# Mutating a minibinder against MnmH

The starting design was a 79-residue minibinder modelled against the tRNA 2-selenouridine(34) synthase MnmH from Bacillales, or possibly one domain of it. All structures and binding effects described here were computed, and none was measured in a laboratory.

Target sequence: MKEIDIRQAFTIEDHVFIDVRSPGEFDESHIPGAINVPIFNDEERAKVGTTYKIKGQDPAKWLGMELVSPKIPHLMQCIREVSESGKKPIIYCWRGGMRSKSVATFSEMAGLQVQRLTGGFKQYRQWIVDNLNETILPNRFIVLHGMTGVGKTMILDRLKGKGFPILDLEACAGHRGSVFGGIGAPVYNQKTFESNLYHQLEKIKGLPLVFMEAESRRIGKAVQPEFLLEAKAKGIHVVLETSVEIRAKRIYEEYVIPYKSEAQFQERVKEAVTPILKRFIPAIKDELIQHIDKEDYKNLIVLLLEQYYDPRYQHKLEEYDGPFYHVRVDDIEDTVKHLTKIILQHQRDSTLVQG

Starting binder: MELREERRRFFEEILSYDPDSPRLPSASERDGEYVIEPAEDPVEYFAALSYLVLMAETPEERERALRAAREFFRRYLRR

Computed backbone of the complex, before any changes:
């Protein structure tokens, strides 16, 4: 039986993890990038677990064999497809017990080369817990600040397209699609966030500079670790600025234009705005409702930016001590060029202080 | 297969440039293709070297790319 620990597993070129736990276990948390090939569905797992508790190990093993036997061809097909794609399958379950051992054994009998992760997901999770705080960080983060609609995401995407390394905290937290009228609930829990964060930090460790968005301590359902907040505080802070008109236009182009022709769009906008209406005085509330009714989404966005989003932003900026570089974001490409000049200027200032 | 060989050629080409060259490259990935273009300034070559660190598939590749990125940053972007 070829077994490996988690550190060895990540050194294997073209590896892929195969999680043979139940769908519910997988959905709760799993090794990032793993493929779920469950030996038991959720109901079957519960039955085997109950049989183990009530009747003991041997009856549970027999029930497991009865449940698994008709699935073996499908399980082997899934693993064979991974192997034939050139990937090296690493099979795991919760603790490296019978589920992963069974699938690995069947795979070997089918002539497939597989490896089994010692200690399963439990050991992986412990490894994240033990190592996240000890990650070697980049020498410096460049932290992008800016009000809603200023184009932070557009700038980060453009930087990434030019090859610049970024730390994407929103991706780590699964917090995307929360947009004008804010509907995106965070997808990932704390465990998944920490796993995603660890692996991103490992990719960027030791680099001289890495870009990131400024985010609150909490991102959706997840809380950033203190070491990262401290590193962010020591970063190069860039405040992106533009007019409310440009911000509103960007929001309109991103979130209204693509969906305006959908039959339910007006209703979705009303649903998105309704929860915050109580925060406004009657005159503003009536104006918001009127813009929605008239489908005047540009003026709706401007009003939301001025009366709801911009006041909330000023408190976020107070969390950082400065200094801040201020950059106009009227054109995304010019802004990216300006950011490169800020890197050069900051590097020179740091060198002069080194005496 | 072909993508792995193309990736490795891209990696080695970017690393092969003389950092003192007046014609340094920038690098990106566009629609699954690796693209090498003239850099507009030295920071774009630094970005290209940093990208090699991110795409490295072995510890040896990562160390080579990281060393190049750190040395270029220290020597050329400091001024």
């Amino acid at each position: 039986m070829k077994e490996i620990d988690i550190r060895q597993a990540f050194t294997i070129e073209d590896h892929v993890f195969i999680d043979v736990r139940s769908p519910g276990e997988f959905d709760e948390s799993h090794i990032p990038g793993a493929i779920n090939v469950p030996i038991f569905n959720d109901e079957e797992r519960a039955k085997v677990g109950t049989t183990y508790k009530i009747k003991g190990q041997d009856p549970a093993k027999w029930l497991g064999m009865e449940l698994v036997s008709p699935k073996i061809p499908h399980l082997m097909q899934c693993i064979r497809e991974v192997s034939e794609s050139g990937k090296k399958p690493i099979i795991y379950c919760w603790r490296g017990g019978m589920r992963s051992k069974s699938v690995a054994t069947f795979s070997e009998m089918a002539g497939l080369q597989v490896q089994r992760l010692t200690g399963g997901f439990k050991q992986y999770r412990q490894w994240i817990v033990d190592n996240l705080n000890e990650t070697i960080l980049p020498n410096r983060f460049i932290v992008l600040h800016g009000m809603t609609g200023v184009g932070k995401t557009m700038i980060l995407d453009r930087l990434k397209g030019k090859g610049f390394p970024i730390l994407d905290l929103e991706a780590c937290a699964g917090h995307r699609g929360s947009v004008f009228g804010g509907i995106g609930a965070p997808v990932y829990n704390q465990k998944t966030f920490e796993s995603n964060l660890y692996h991103q930090l490992e990719k960027i460790k030791g680099l001289p500079l890495v870009f990131m968005e400024a985010e609150s301590r909490r991102i959706g359902k997840a809380v950033q670790p203190e070491f990262l907040l401290e590193a962010k505080a020591k970063g190069i802070h860039v405040v992106l600025e533009t007019s409310v008109e440009i911000r509103a236009k960007r929001i309109y182009e991103e979130y209204v234009i693509p969906y305006k022709s959908e039959a339910q769009f007006q209703e979705r906008v009303k649903e998105a705005v309704t929860p915050i209406l109580k925060r406004f005085i009657p005159a503003i509330k009536d104006e918001l409702i009127q813009h929605i009714d008239k489908e005047d989404y540009k003026n709706l966005i401007v009003l939301l930016l001025e009366q709801y989003y911009d006041p909330r932003y000023q408190h976020k900026l107070e969390e950082y001590d400065g200094p801040f570089y201020h950059v106009r974001v009227d054109d995304i490409e010019d802004t990216v060029k300006h950011l490169t000049k800020i890197i050069l200027q900051h590097q020179r200032d740091s060198t002069l202080v080194q005496g | 297969m072909e993508l792995r060989e193309e990736r490795r050629r891209f990696f080695e080409e970017i690393l092969s440039y003389d950092p003192d060259s007046p014609r340094l490259p920038s690098a990106s990935e566009r629609d699954g293709e690796y693209v090498i273009e003239p850099a507009e300034d030295p920071v774009e070559y630094f970005a290209a070297l940093s990208y090699l660190v991110l795409m490295a598939e072995t510890p040896e590749e990562r160390e080579r790319a990281l060393r190049a990125a750190r040395e270029f940053f220290r020597r050329y972007l400091r001024r």

The binder's second helix lay across the target's Gly163–Pro165 loop and reached toward Thr340 and Leu344 in a neighboring helix. Its second and third helices together covered the target's Leu207, Pro208 and Leu209, with charged pairs around the edges. Each round mutated the best design so far, called the baseline.

## Round 1: glutamate 44 to isoleucine, glutamate 57 to asparagine

The binder's Glu44, in the second helix, formed a salt bridge with target Lys162, while its loop residue Glu57 sat near the like-charged target Glu13. For isoleucine and asparagine together, the predicted call was far worse, and both were discarded.

The variant could not be placed on the target with confidence. Losing the salt bridge may have outweighed any relief from repulsion, but neither mutation was tested alone.

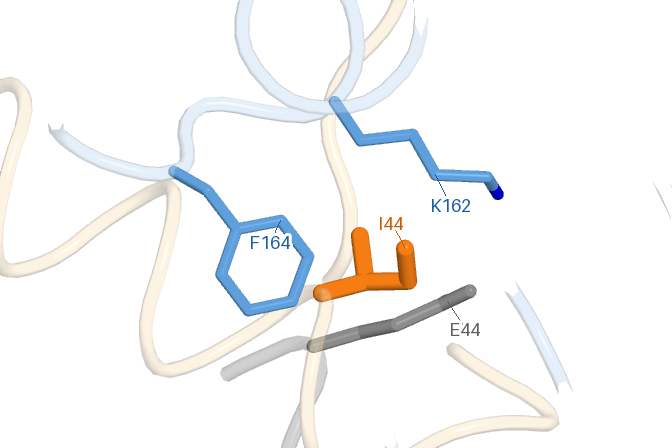
Glutamate 44 to isoleucine near target Lys162 and Phe164, overlaid on the earlier pose, with the old side chain gray, the new one orange and target residues blue. Each close-up shows one of several predicted models, with close polar atoms joined by dashes; a bond that most other predictions lack is treated as absent in the text.

## Round 2: glutamate 40 to lysine, valine 43 to isoleucine

The binder's loop residue Glu40 paired with target Lys337, and Val43, in the second helix, rested against target Phe164, Thr340 and Leu344. Introducing lysine and isoleucine raised the predicted affinity, and this variant became the baseline.

Lys40 found no lasting partner, while Ile43 kept Phe164 and Thr340. Binder Ala47 replaced Tyr51 against target Gly163, and binder Phe73 traded Gln347 for Ile343. These shifts did not clearly explain the gain or show which mutation caused it.

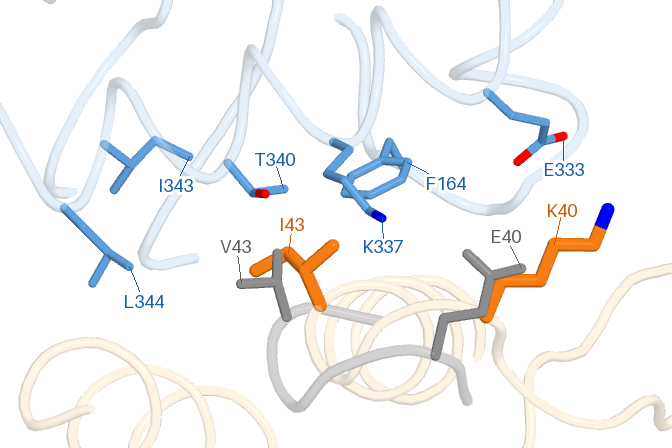
Valine 43 to isoleucine and glutamate 40 to lysine, with target Phe164, Lys337 and Thr340.

## Round 3: phenylalanine 73 to aspartate

Phe73, in the binder's third helix, lay against target Pro208, Leu209 and Ile343. According to the prediction, the aspartate variant bound better than the baseline, and it was carried forward.

Asp73 kept Pro208 and formed a salt bridge with target Arg140. Binder Ile43 reached Ile343 and Tyr51 regained Gly163, although Tyr76 lost Leu344 and Arg78 came near the like-charged Arg140. A polar group may suit this spot, where a hydrophobic patch meets a charged side chain.

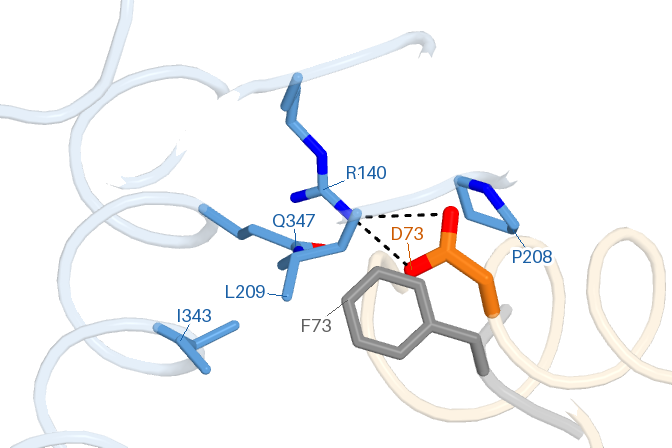
Phenylalanine 73 to aspartate, with target Arg140, Pro208, Leu209 and Ile343.

## Round 4: isoleucine 43 to valine

The binder's Ile43 touched target Phe164, Thr340 and Ile343. Restoring valine seemed inconsequential for predicted binding, so isoleucine stayed.

Val43 touched Leu344 in place of Ile343, and binder Ala47 lost Gly163. Either branched side chain apparently filled the space. This hinted that Lys40 mattered more in round 2, though the background had since changed.

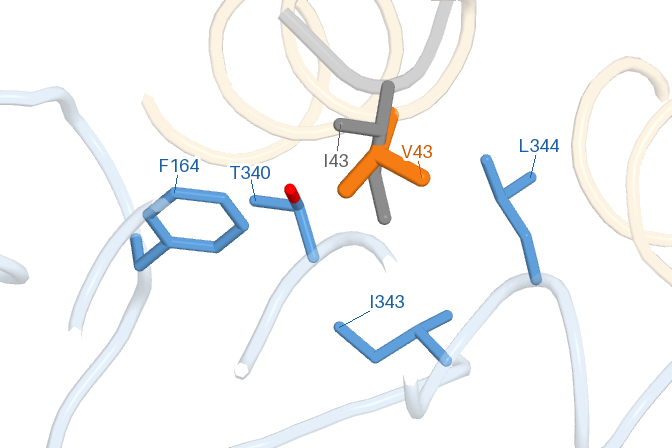
Isoleucine 43 to valine, with target Phe164, Thr340, Ile343 and Leu344.

## Round 5: alanine 27 to valine

Ala27, in the binder's first strand, only grazed target Lys162. Our model suggested that valine enhanced recognition of the target, and it joined the baseline.

Val27 itself just brushed Gly161, Lys162 and Gly163. However, binder Glu29 now lay against Gly161 and hydrogen bonded to it backbone to backbone, while binder Tyr34 bonded to the backbone of Lys160. Valine favors strand geometry, so it may have helped by positioning its neighbors.

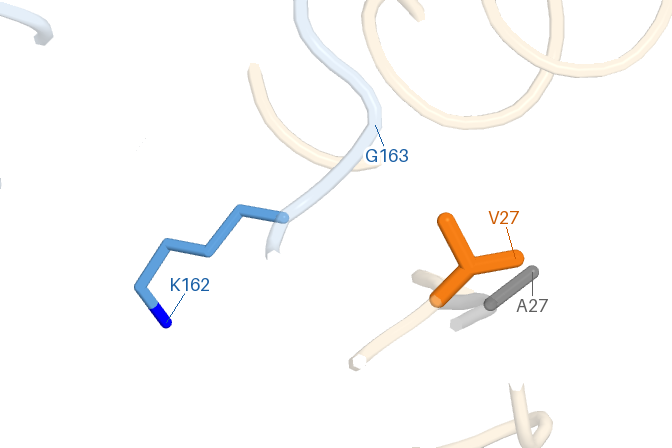
Alanine 27 to valine, with target Lys162 and Gly163.

## Round 6: arginine 78 to glutamate

Arg78, at the end of the binder's third helix, sat near target Arg140, touched Gln347 and made a backbone hydrogen bond to Thr351. For glutamate, the predicted call was no real difference, and arginine remained.

Glu78 bonded to Gln347 through its backbone, and binder Arg79 took over Thr351. The repulsion from Arg140 had probably cost little at this chain end.

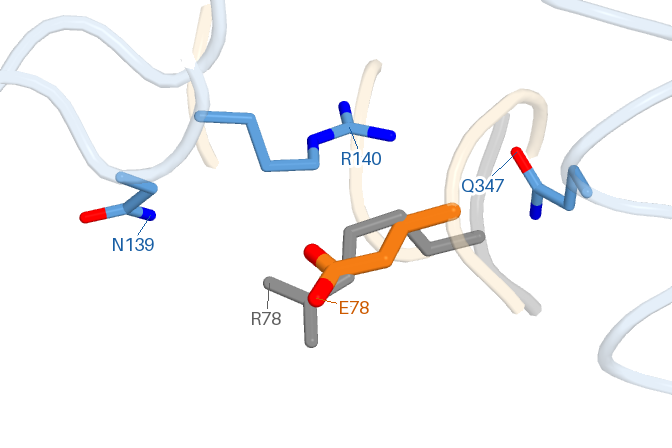
Arginine 78 to glutamate, with target Asn139, Arg140 and Gln347.

## Round 7: aspartate 73 to glutamine

In the current baseline, the binder's Asp73 touched target Pro208 but no longer showed its salt bridge. Introducing glutamine kept the predicted affinity about level, and the baseline stood.

Gln73 leaned against target Gln347 and hydrogen bonded to it, while binder Arg70 lost Pro208. Negative charge thus appeared unnecessary at position 73.

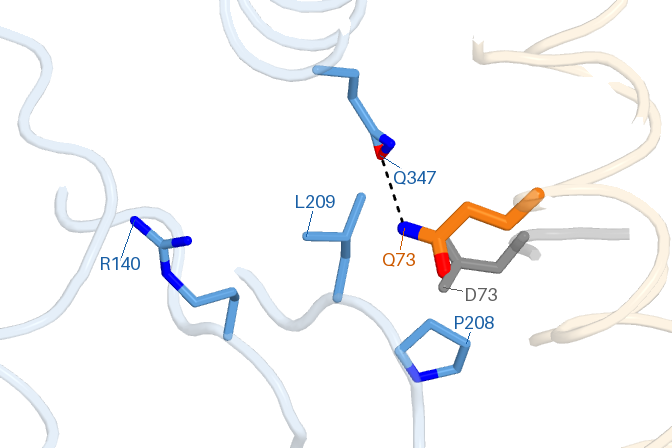
Aspartate 73 to glutamine, with target Arg140, Pro208 and Gln347.

## Round 8: arginine 70 to valine, arginine 78 to histidine

Arg70, in the binder's third helix, touched target Pro208 and bonded to the backbone of Gly206, while Arg78 lay by Arg140, Gln347 and Thr351. The variant with valine and histidine was predicted to bind much like the baseline and was not kept.

Val70 retained Pro208 but could not make the side-chain hydrogen bond. His78 touched and bonded to Gln347. The changes may have offset each other, or both may have mattered little.

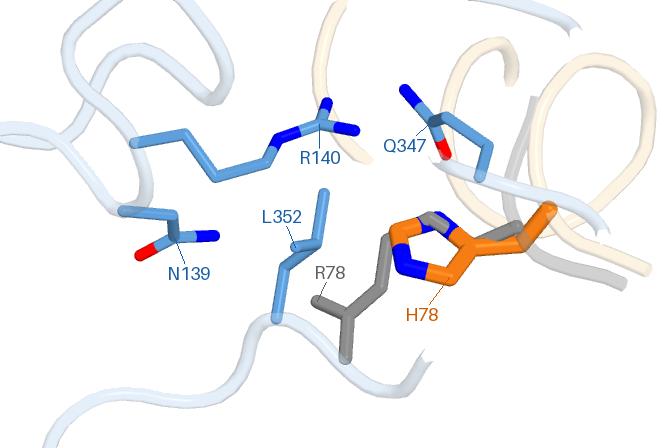
Arginine 78 to histidine, with target Asn139, Arg140 and Gln347.

## Round 9: serine 28 to histidine

Ser28, in the binder's first strand, made only glancing contact with target Gly161. Histidine seemed to leave predicted binding unchanged, so serine stayed.

His28 was just as loosely engaged, suggesting that the added ring found nothing to hold.

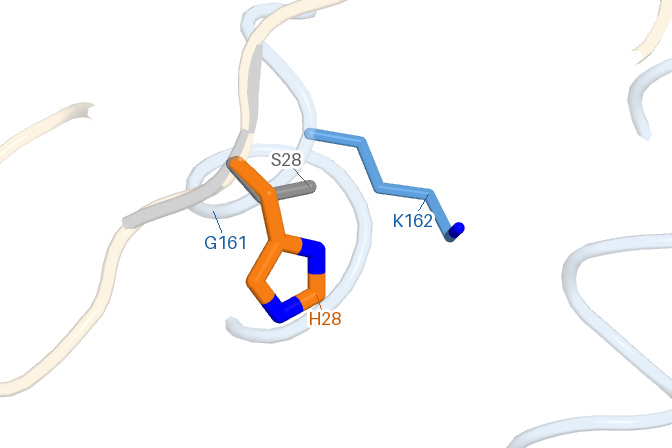
Serine 28 to histidine, with target Gly161 and Lys162.

## Round 10: valine 27 to phenylalanine, leucine 54 to phenylalanine

The binder's Val27 skimmed target Gly161 through Gly163, and Leu54, in the second helix, rested against Pro165 and Lys203. Our model suggested that the paired phenylalanines greatly hindered recognition, and both were dropped.

The binder shifted, placing Phe27 against Gly163 and Phe54 against Leu209. The hydrogen bonds from binder Glu29 and Tyr34 disappeared. One or both rings were probably too bulky for the previous fit.

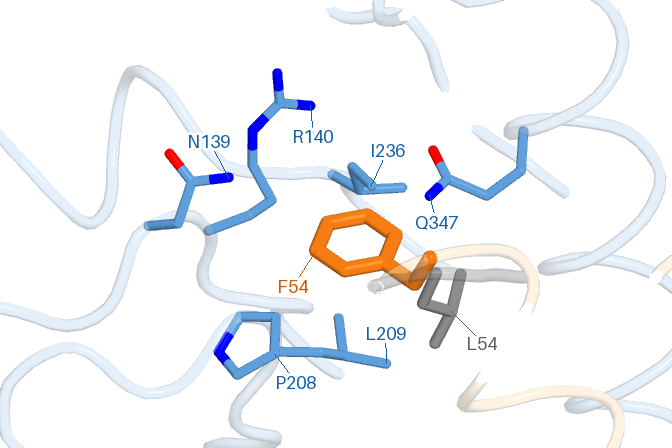
Leucine 54 to phenylalanine near target Arg140, Pro208 and Leu209, with the old binder overlaid on the new pose.

## Round 11: serine 28 to glutamate, aspartate 73 to asparagine

The binder's Ser28 lightly met target Gly161, and Asp73 touched Pro208. For glutamate and asparagine together, the predicted call was about the same, and neither was adopted.

Glu28 formed salt bridges with target Arg158 and Lys162. Asn73 kept Pro208 and bonded to Gln347, while binder Ile43 added Leu344. Exposed polar contacts compete with water, which may explain why these brought no clear gain.

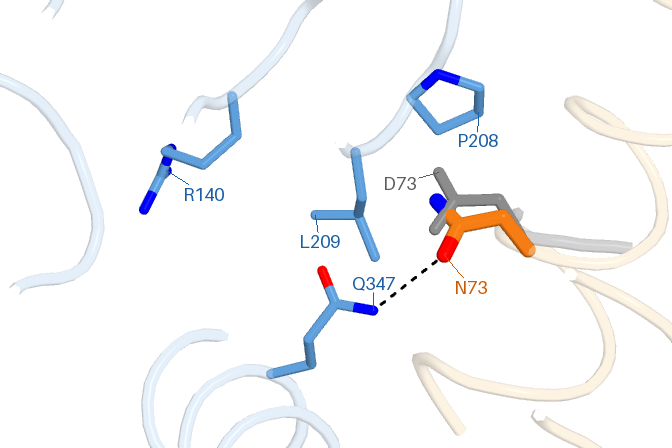
Aspartate 73 to asparagine, with target Arg140, Pro208 and Gln347.

## Round 12: arginine 78 to glutamine

The binder's Arg78 again started beside target Arg140, Gln347 and Thr351. Introducing glutamine left the computed affinity essentially unchanged, and arginine was retained.

Gln78 kept only Gln347, and binder Arg70 lost Pro208. Positive, negative and neutral side chains had now fared alike here, consistent with a peripheral position.

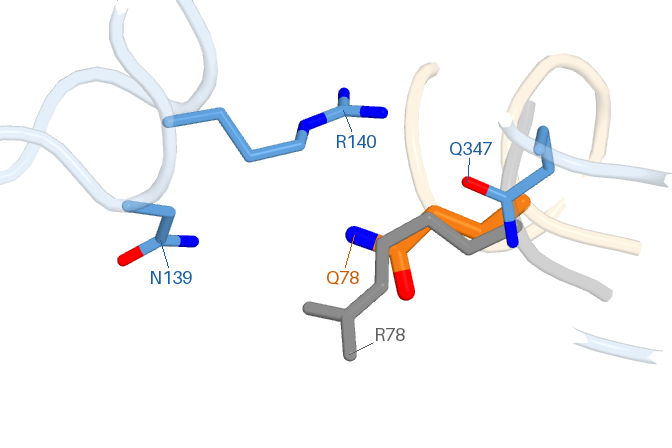
Arginine 78 to glutamine, with target Asn139, Arg140 and Gln347.

## Round 13: leucine 54 to isoleucine

The binder's Leu54 touched target Pro165 and Lys203. According to the prediction, the isoleucine variant bound about as well as the baseline, which stayed in place.

Ile54 kept Pro165 but lost Lys203, and binder Asp73 gained a hydrogen bond to Gln347. A similarly sized aliphatic side chain seemed sufficient.

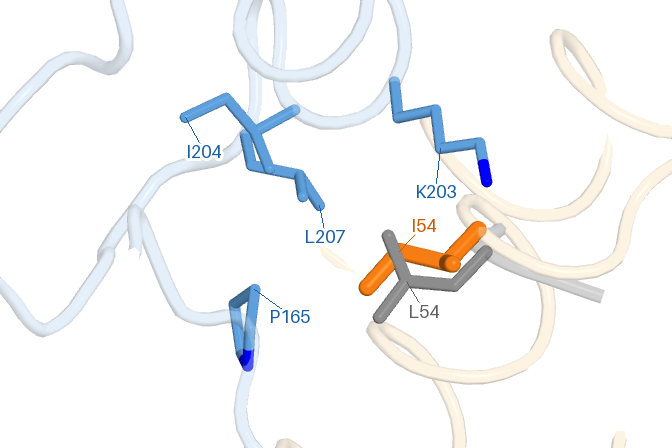
Leucine 54 to isoleucine, with target Pro165, Lys203 and Leu207.

## Round 14: arginine 70 to glutamine

The binder's Arg70 bonded to the backbone of target Gly206 and lay against Pro208. Glutamine appeared neutral for predicted binding and was not carried forward.

Gln70 reproduced both interactions, so the positive charge was probably dispensable.

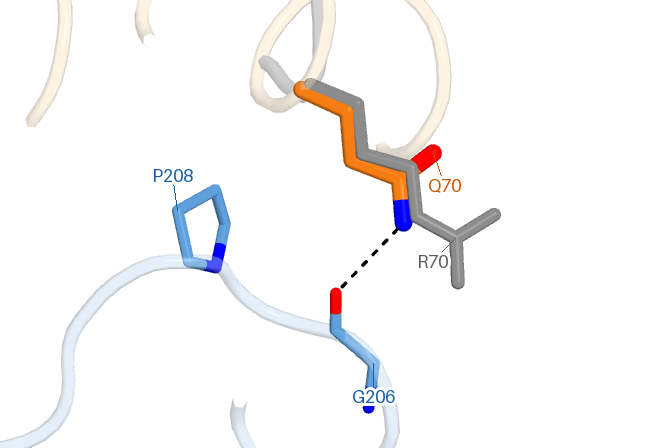
Arginine 70 to glutamine, with target Gly206 and Pro208.

## Round 15: aspartate 73 to tyrosine

The binder's Asp73 rested against target Pro208. Our model suggested that tyrosine did not appreciably affect recognition, so aspartate stayed.

Tyr73 touched Pro208, Leu209 and Ile343, as phenylalanine once had. Its hydroxyl might suit this polar edge, but the contacts did not explain why tyrosine matched aspartate when phenylalanine, in an earlier background, had not.

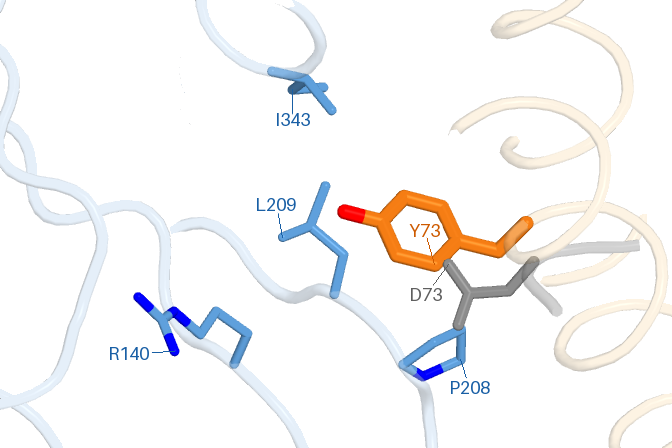
Aspartate 73 to tyrosine, with target Pro208, Leu209 and Ile343.

## The resulting design

The best design emerged in round 5, carrying alanine 27 to valine, glutamate 40 to lysine, valine 43 to isoleucine and phenylalanine 73 to aspartate. It was predicted to bind far better than the start, with a confidently modelled interface.

Final binder: MELREERRRFFEEILSYDPDSPRLPSVSERDGEYVIEPAKDPIEYFAALSYLVLMAETPEERERALRAAREFDRRYLRR

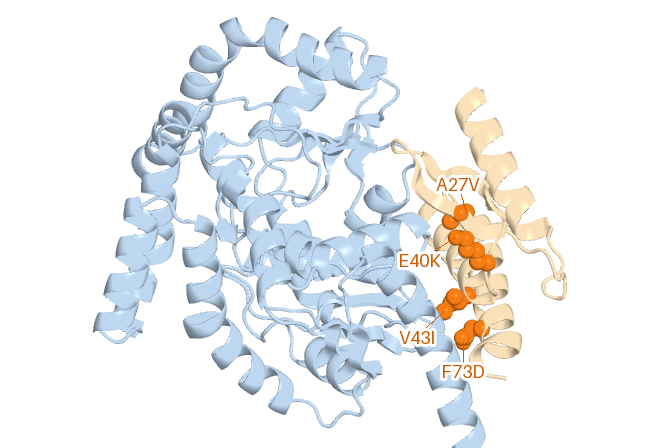
The final complex, with the target pale blue, the binder pale orange and side chains that differ from the start as orange spheres.

## What the target wants from a binder

The predictions favored a largely hydrophobic second helix, with binder Ile43 or Val43 against target Phe164 and Thr340, and Leu54 or Ile54 against Pro165. Binder Phe46, Val53 and Leu66 covered target Leu207 through Leu209, Ala47 and Tyr51 met Gly163, Arg62 bonded to the backbone of Lys203 and Lys205, and Arg4 paired with Glu13 and Asp14, though none of these was varied.

They also favored valine at binder position 27, with Glu29 and Tyr34 bonding to the target backbone at Gly161 and Lys160. Lys40 accompanied a gain but was never isolated. Position 73 preferred aspartate to phenylalanine and accepted other side chains bearing polar groups, while positions 28, 70 and 78 tolerated every replacement tried.

The combinations to avoid, by these predictions, were phenylalanines at both 27 and 54, and isoleucine at 44 with asparagine at 57. Adding polar contacts or removing repulsion at the rim offered little on the favored design.